Q: The target is a DUF1064 domain-containing protein from Gammaproteobacteria.

Target sequence: MNKTEEAYAAHLTLQLAAGAIAWFRFESVKLKLAEKTHLTIDFFVMTAAGDLEAHEVKGFWEEDARVKVKVAAAMYPFRFLAVQRAPGGGWKTEVFS

Starting nanobody sequence: DVQLVESGGGLVQPGGSLRLSCAASGFTFSKAVMGWFRQAPGKEREFIGAISGRGGEIFYAVSEKGRFTISRDNSKNTLYLQMNSLRPEDTAVYYCAADLYDARSNTVIKYWGQGTLVTVSS

In silico complex, binder last:
């Protein structure tokens, strides 16, 4: 877990304490996209409403990571978000699904 | 061996102020999200607010904005709740909670204190 992922885990922990999400897991879901091609989800999240979301930390993406997220969002029925640190210490989100 | 011990509760008159403390032990305090909850007689436990491990992010329940202030002192392993302009409806048992993300188990573990009673009455 890198520094940005640690910060996002802390942010999700606060959301959990506040009741905005029901749980999260770090790198616990690996999606098959094609033969020998996979995406390990950074944070798998359940919202308070019970919806499942994949949250991908954008600031440390490998060159092919954005393509993999787009492919995963087209293949799997849950919501895919990219998350990035914002100026001033908040988080920005980009929805792929 | 995780312990959360609330103190500072008691009887206070309407309009008064009270500061609650929660002494924490058995874990790395600065890594925990700390929160305050309360439970009035016959009601469900109610979220008051929570504060991030390093104190940079604080959430308050909408109903409590403006009267209650959450703070923490990581050098003393202590969480605080400052309550001002107290009303009889604030009468409740107040609970401290700690949420710890454990990377080894990949889970958040929640710990509760035993509570401290606040009674707002003339």
């Amino acid at each position: 877990m890198n520094k940005t992922e640690e910060a996002y885990a802390a942010h999700l922990t606060l959301q959990l304490a506040a009741g905005a999400i029901a749980w999260f897991r770090f790198e616990s879901v690996k999606l098959k996209l094609a033969e020998k091609t996979h995406l390990t989800i950074d944070f798998f999240v359940m919202t308070a409403a019970g919806d499942l979301e994949a949250h991908e930390v954008k600031g440390f993406w490998e060159e092919d990571a954005r393509v993999k997220v787009k492919v995963a969002a087209a293949m799997y029925p849950f919501r895919f978000l990219a998350v990035q640190r914002a100026p001033g210490g908040g988080w920005k989100t980009e929805v792929f699904s | 061996d995780v312990q959360l011990v609330e103190s500072g509760g008691g009887l206070v008159q309407p309009g008064g102020s009270l500061r609650l403390s929660c002494a924490a032990s058995g874990f790395t305090f600065s890594k925990a999200v700390m929160g305050w909850f309360r439970q009035a007689p016959g009601k469900e436990r109610e979220f008051i607010g929570a504060i991030s491990g390093r104190g940079g992010e604080i959430f308050y329940a909408v109903s409590e904005k403006g009267r209650f202030t959450i703070s923490r002192d990581n050098s003393k392993n202590t969480l605080y709740l400052q309550m001002n302009s107290l009303r009889p409806e604030d009468t409740a048992v107040y609970y401290c909670a700690a949420d710890l993300y454990d990377a080894r188990s990949n889970t958040v573990i929640k710990y509760w204190g035993q509570g401290t009673l606040v009674t707002v009455s003339s």

A: Every structure and binding outcome here is a prediction from a modeled interface, not a measurement.

Q: What does A to W at position 50 of the nanobody do?

A: By the model, it makes binding far less likely. A50, in CDR2, only grazes the target's L14 and A17, and with tryptophan the nanobody cannot be placed reliably. There is probably too little room against this helix for the double ring. The starting sequence remains the baseline.

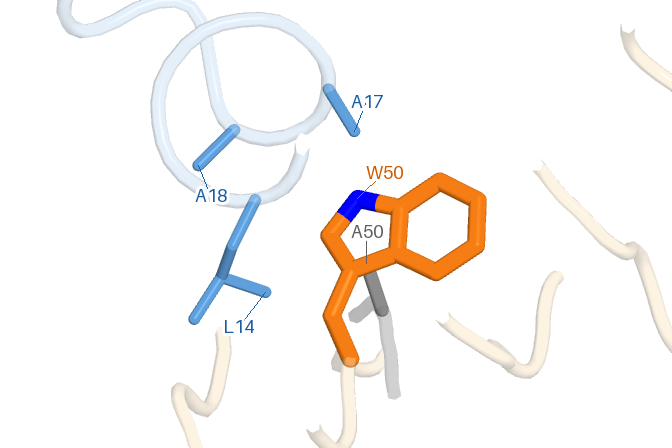
A to W at position 50, with the old side chain in gray, the new one in orange, and target residues L14, A17 and A18 in blue. Throughout, dashed lines are the polar contacts of just the one model drawn; some don't hold up in repeat predictions, and the text doesn't count them.

Q: What about A to P at position 103?

A: This design is more likely to bind, by the model, and becomes the baseline. The CDR3 alanine has no lasting target contact, and proline only brushes the target's M1. That hardly explains the gain, though proline may restrict the loop to a useful shape.

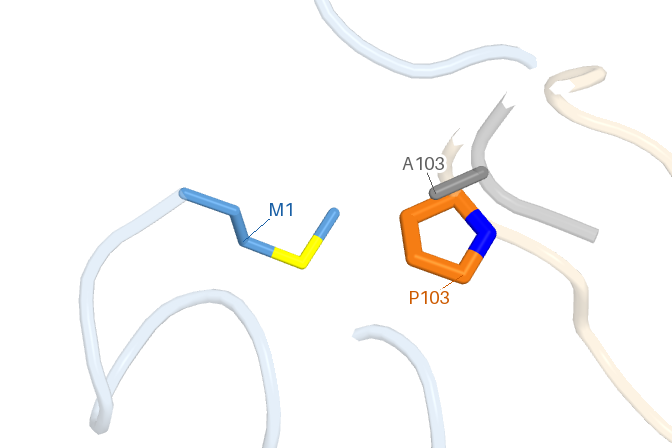
A to P at position 103, with target residue M1.

Q: How does N to F at position 106 fare?

A: Predicted binding becomes much less likely, so asparagine stays. In CDR3, N106 rests against the target's R25 and F26 and hydrogen bonds to S28 and the F26 backbone. Phenylalanine yields no dependable complex, possibly because its rigid, nonpolar ring cannot satisfy those polar groups.

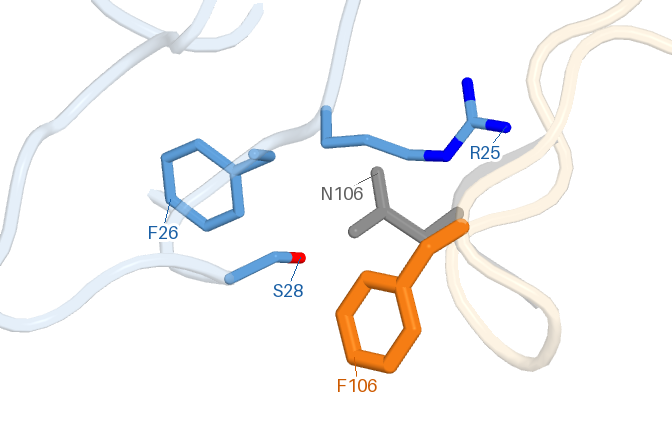
N to F at position 106, with target residues R25, F26 and S28.

Q: And Y to F at position 101?

A: The model finds binding about equally likely, and the baseline keeps tyrosine. This CDR3 ring meets the target's M1, A9 and F24 as tyrosine, and A9, F24 and F26 as phenylalanine. The hydroxyl appears to matter little on this hydrophobic patch.

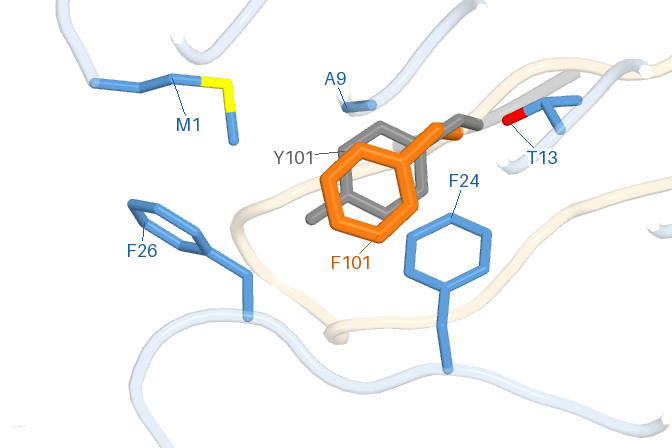
Y to F at position 101, with target residues M1, A9, T13, F24 and F26.

Q: What follows from V to S at position 108?

A: The design is far less likely to bind in the model, so valine stays. V108, in CDR3, nestles against the target's T13, L16 and F24, whereas serine holds no consistent contact. Packing against the target's M1 also passes from the nanobody's Y101 to P103. Serine is probably too small and polar for this mostly hydrophobic spot.

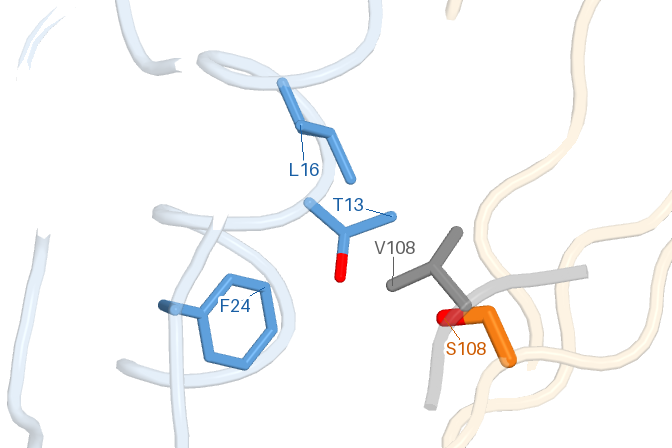
V to S at position 108, with target residues T13, L16 and F24.

Q: What does D to Y at position 99 do?

A: It makes binding more likely by the model, and the mutation joins the baseline. The CDR3 aspartate only skims the target's T13 and A17, while tyrosine lies against both, suggesting that a broad ring suits this helix face better than a short, charged group. The nanobody's V33 and F47 gain contacts with the target's A10 and A17, respectively, while its Y101 and V108 lose the target's A9 and T13.

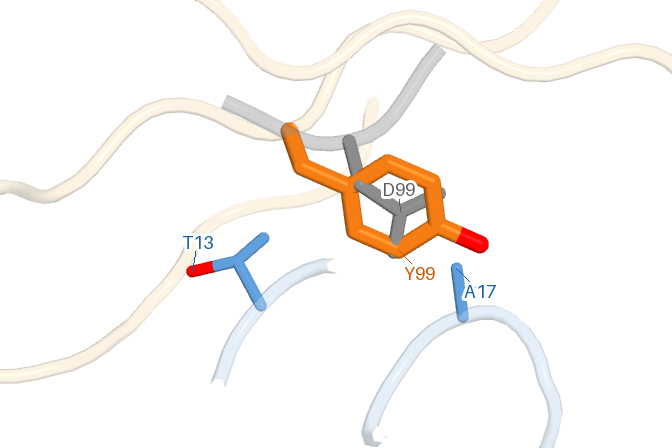
D to Y at position 99, with target residues T13 and A17.

Q: How about V to Y at position 33?

A: The modeled chance of binding falls sharply, and the mutation is dropped. V33, in CDR1, fits against A10, T13 and L14 of the target helix. Tyrosine gives no trustworthy bound arrangement, perhaps because it overfills that space.

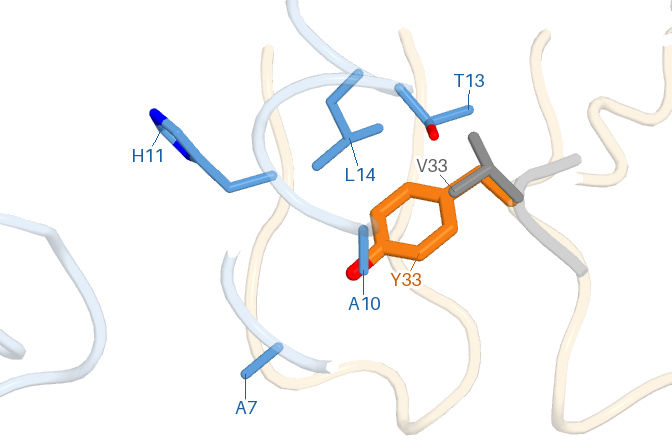
V to Y at position 33, with target residues A7, A10, H11, T13 and L14.

Q: And V to L at position 33?

A: This too is far less likely to bind, by the model, so V33 remains. Where valine sits against the helix, leucine leaves the nanobody's placement uncertain. Hydrophobicity alone seems insufficient, and valine's compact, beta-branched shape may be what fits.

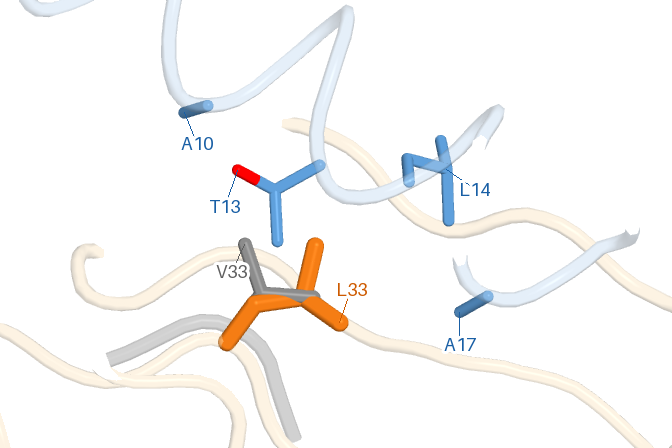
V to L at position 33, with target residues A10, T13, L14 and A17.

Q: What happens with F to V at position 59?

A: The predicted likelihood of binding is essentially unchanged, and phenylalanine stays. In the baseline this CDR2 residue contacts the target's A18, while valine contacts L14 instead. One hydrophobic contact may make up for the other.

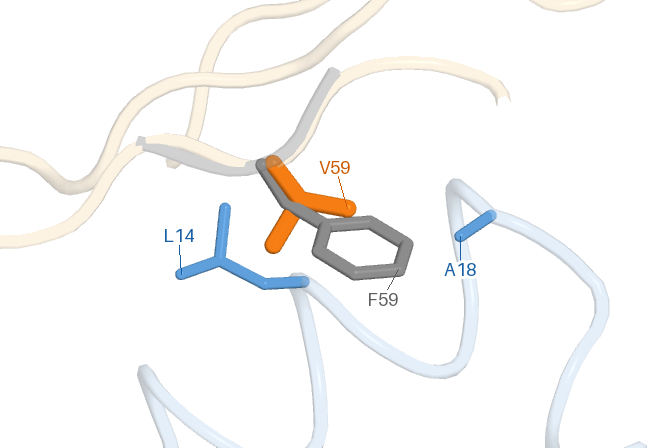
F to V at position 59, with target residues L14 and A18.

Q: What about E to D at position 57?

A: Binding is much less likely, according to the model, so the baseline stands. E57, in CDR2, hydrogen bonds to the target's H11 and lies along H11 and L14. Aspartate keeps only a glancing contact with L14, and the nanobody's V33 loses the target's A10. The charge is the same, so the shorter reach is the likely cause.

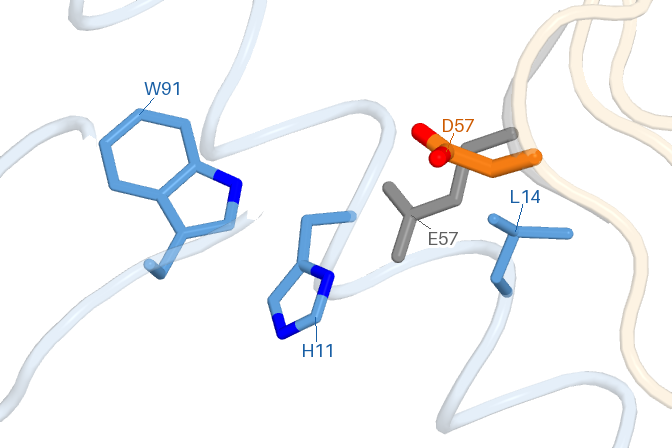
E to D at position 57, with target residues H11, L14 and W91.

Q: How does A to L at position 50 turn out?

A: The model rates it far less likely to bind, and alanine is kept. Leucine presses against the target's L14, A17 and A18, where alanine just grazes the first two. However, the nanobody's framework residue F47 loses the target's A17 and A18, and its V33 loses the target's A10. As with tryptophan, bulk seems to be the trouble, perhaps wedging neighbors away from the helix.

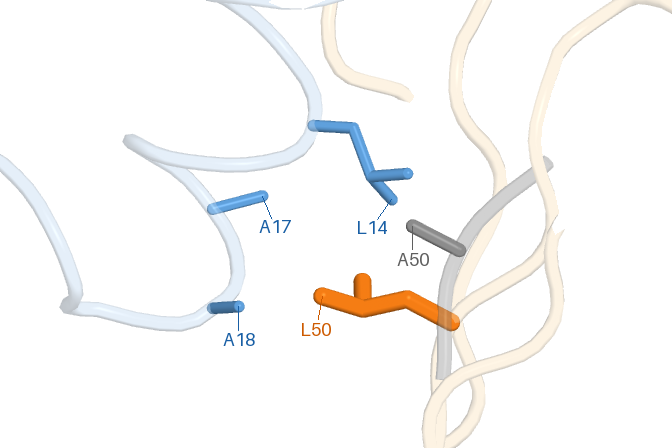
A to L at position 50, with target residues L14, A17 and A18.

Q: And I to T at position 109?

A: Binding is about as likely as before in the model, so isoleucine remains. Neither residue makes a persistent target contact from this CDR3 position. The nanobody's Y101 and P103 pick up the target's A9 and M1, respectively, with no evident benefit.

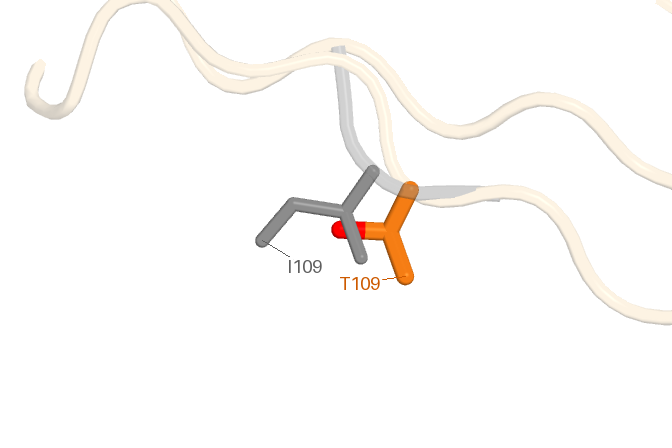
I to T at position 109, with no target residue near enough to be drawn.

Q: What does V to Y at position 108 do?

A: It leaves the design less likely to bind, by the model, and is not carried forward. Valine contacts the target's L16 and F24, while tyrosine meets A9, T13 and F24. Nearby, contact with the target's R25 passes from the nanobody's N106 to T107, and N106 bonds to the target's F26 backbone through its own backbone instead of its side chain. The ring may fit only by shifting the loop.

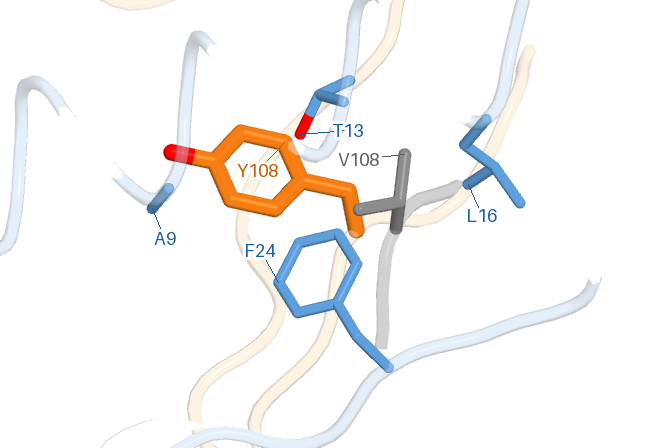
V to Y at position 108, with target residues A9, T13, L16 and F24.

Q: How about E to H at position 57?

A: Modeled binding becomes far less likely, so glutamate stays. Histidine loses the hydrogen bond to the target's H11 and merely skims L14 and G89. The nanobody's V33 loses the target's A10, though its V108 regains the target's T13. Together with aspartate, this suggests that both glutamate's length and its carboxylate matter.

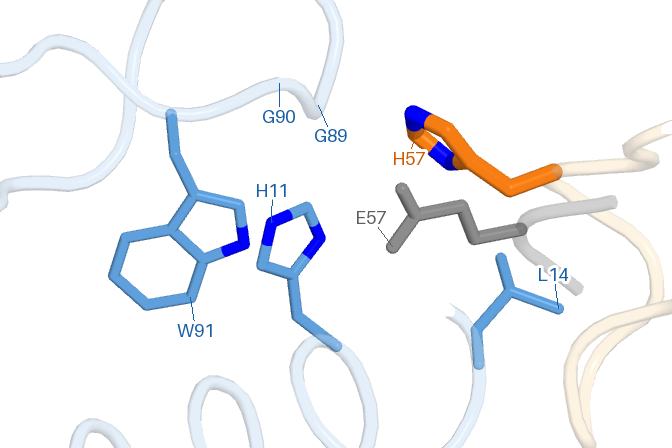
E to H at position 57, with target residues H11, L14, G89, G90 and W91.

Q: What comes of Y to M at position 99?

A: The predicted chance of binding drops steeply, and tyrosine is retained. Methionine keeps the contact with the target's A17 but not T13, which the nanobody's V108 now touches. A flexible chain probably covers this helix face less well than a flat ring.

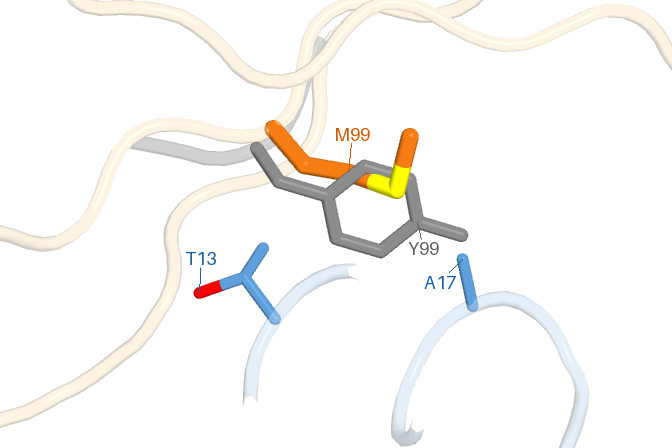
Y to M at position 99, with target residues T13 and A17.

Q: And N to R at position 106?

A: By the model, this design is more likely to bind, and it becomes the baseline. Asparagine lies against the target's R25 and F26 and bonds to the F26 backbone. Arginine stays against F26, pairs with it backbone to backbone, and hydrogen bonds to the target's E27 backbone. The nanobody's T107 now bonds to the target's F24 backbone and contacts R25, its Y101 reaches the target's F26, and its V108 loses the target's L16. Unlike phenylalanine, a flexible polar side chain may help the loop align with the target strand.

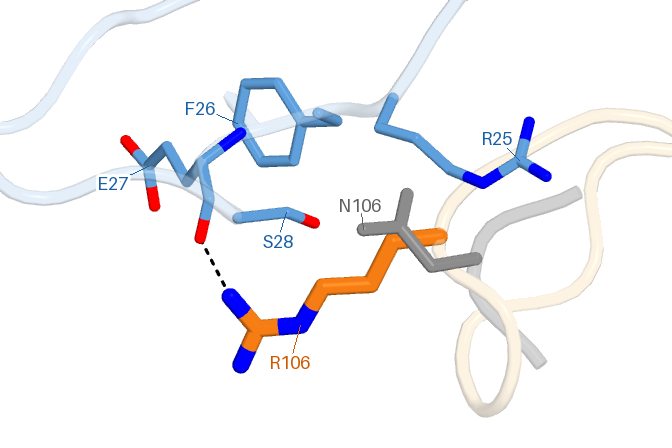
N to R at position 106, with target residues R25, F26, E27 and S28.

Q: Which design is best overall?

A: The one combining A to P at position 103, D to Y at position 99 and N to R at position 106. The model finds it far more likely to bind than the starting nanobody and is confident of its interface.

Its sequence: DVQLVESGGGLVQPGGSLRLSCAASGFTFSKAVMGWFRQAPGKEREFIGAISGRGGEIFYAVSEKGRFTISRDNSKNTLYLQMNSLRPEDTAVYYCAAYLYDPRSRTVIKYWGQGTLVTVSS

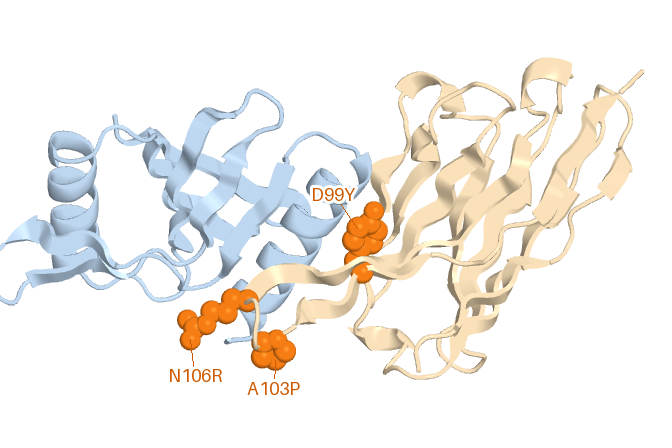
The whole final complex, with the target in pale blue, the nanobody in pale orange, and side chains that differ from the start as orange spheres.

Q: What does this target want from a binder?

A: The predictions favor close packing on the target helix from A10 to A18. On the nanobody, that means compact valine at 33, small alanine at 50 and tyrosine at 99, alongside framework residues F37 and F47, with glutamate at 57 reaching the target's H11.

Along the target's F24 to E27, they favor a CDR3 that hydrogen bonds to the backbone through R106 and T107, with hydrophobic valine at 108 and proline at 103. Nanobody positions 59, 101 and 109 each tolerate the one substitution tried. The predictions argue against extra bulk at 33 or 50, aspartate or histidine at 57, aspartate or methionine at 99, phenylalanine at 106, and serine or tyrosine at 108.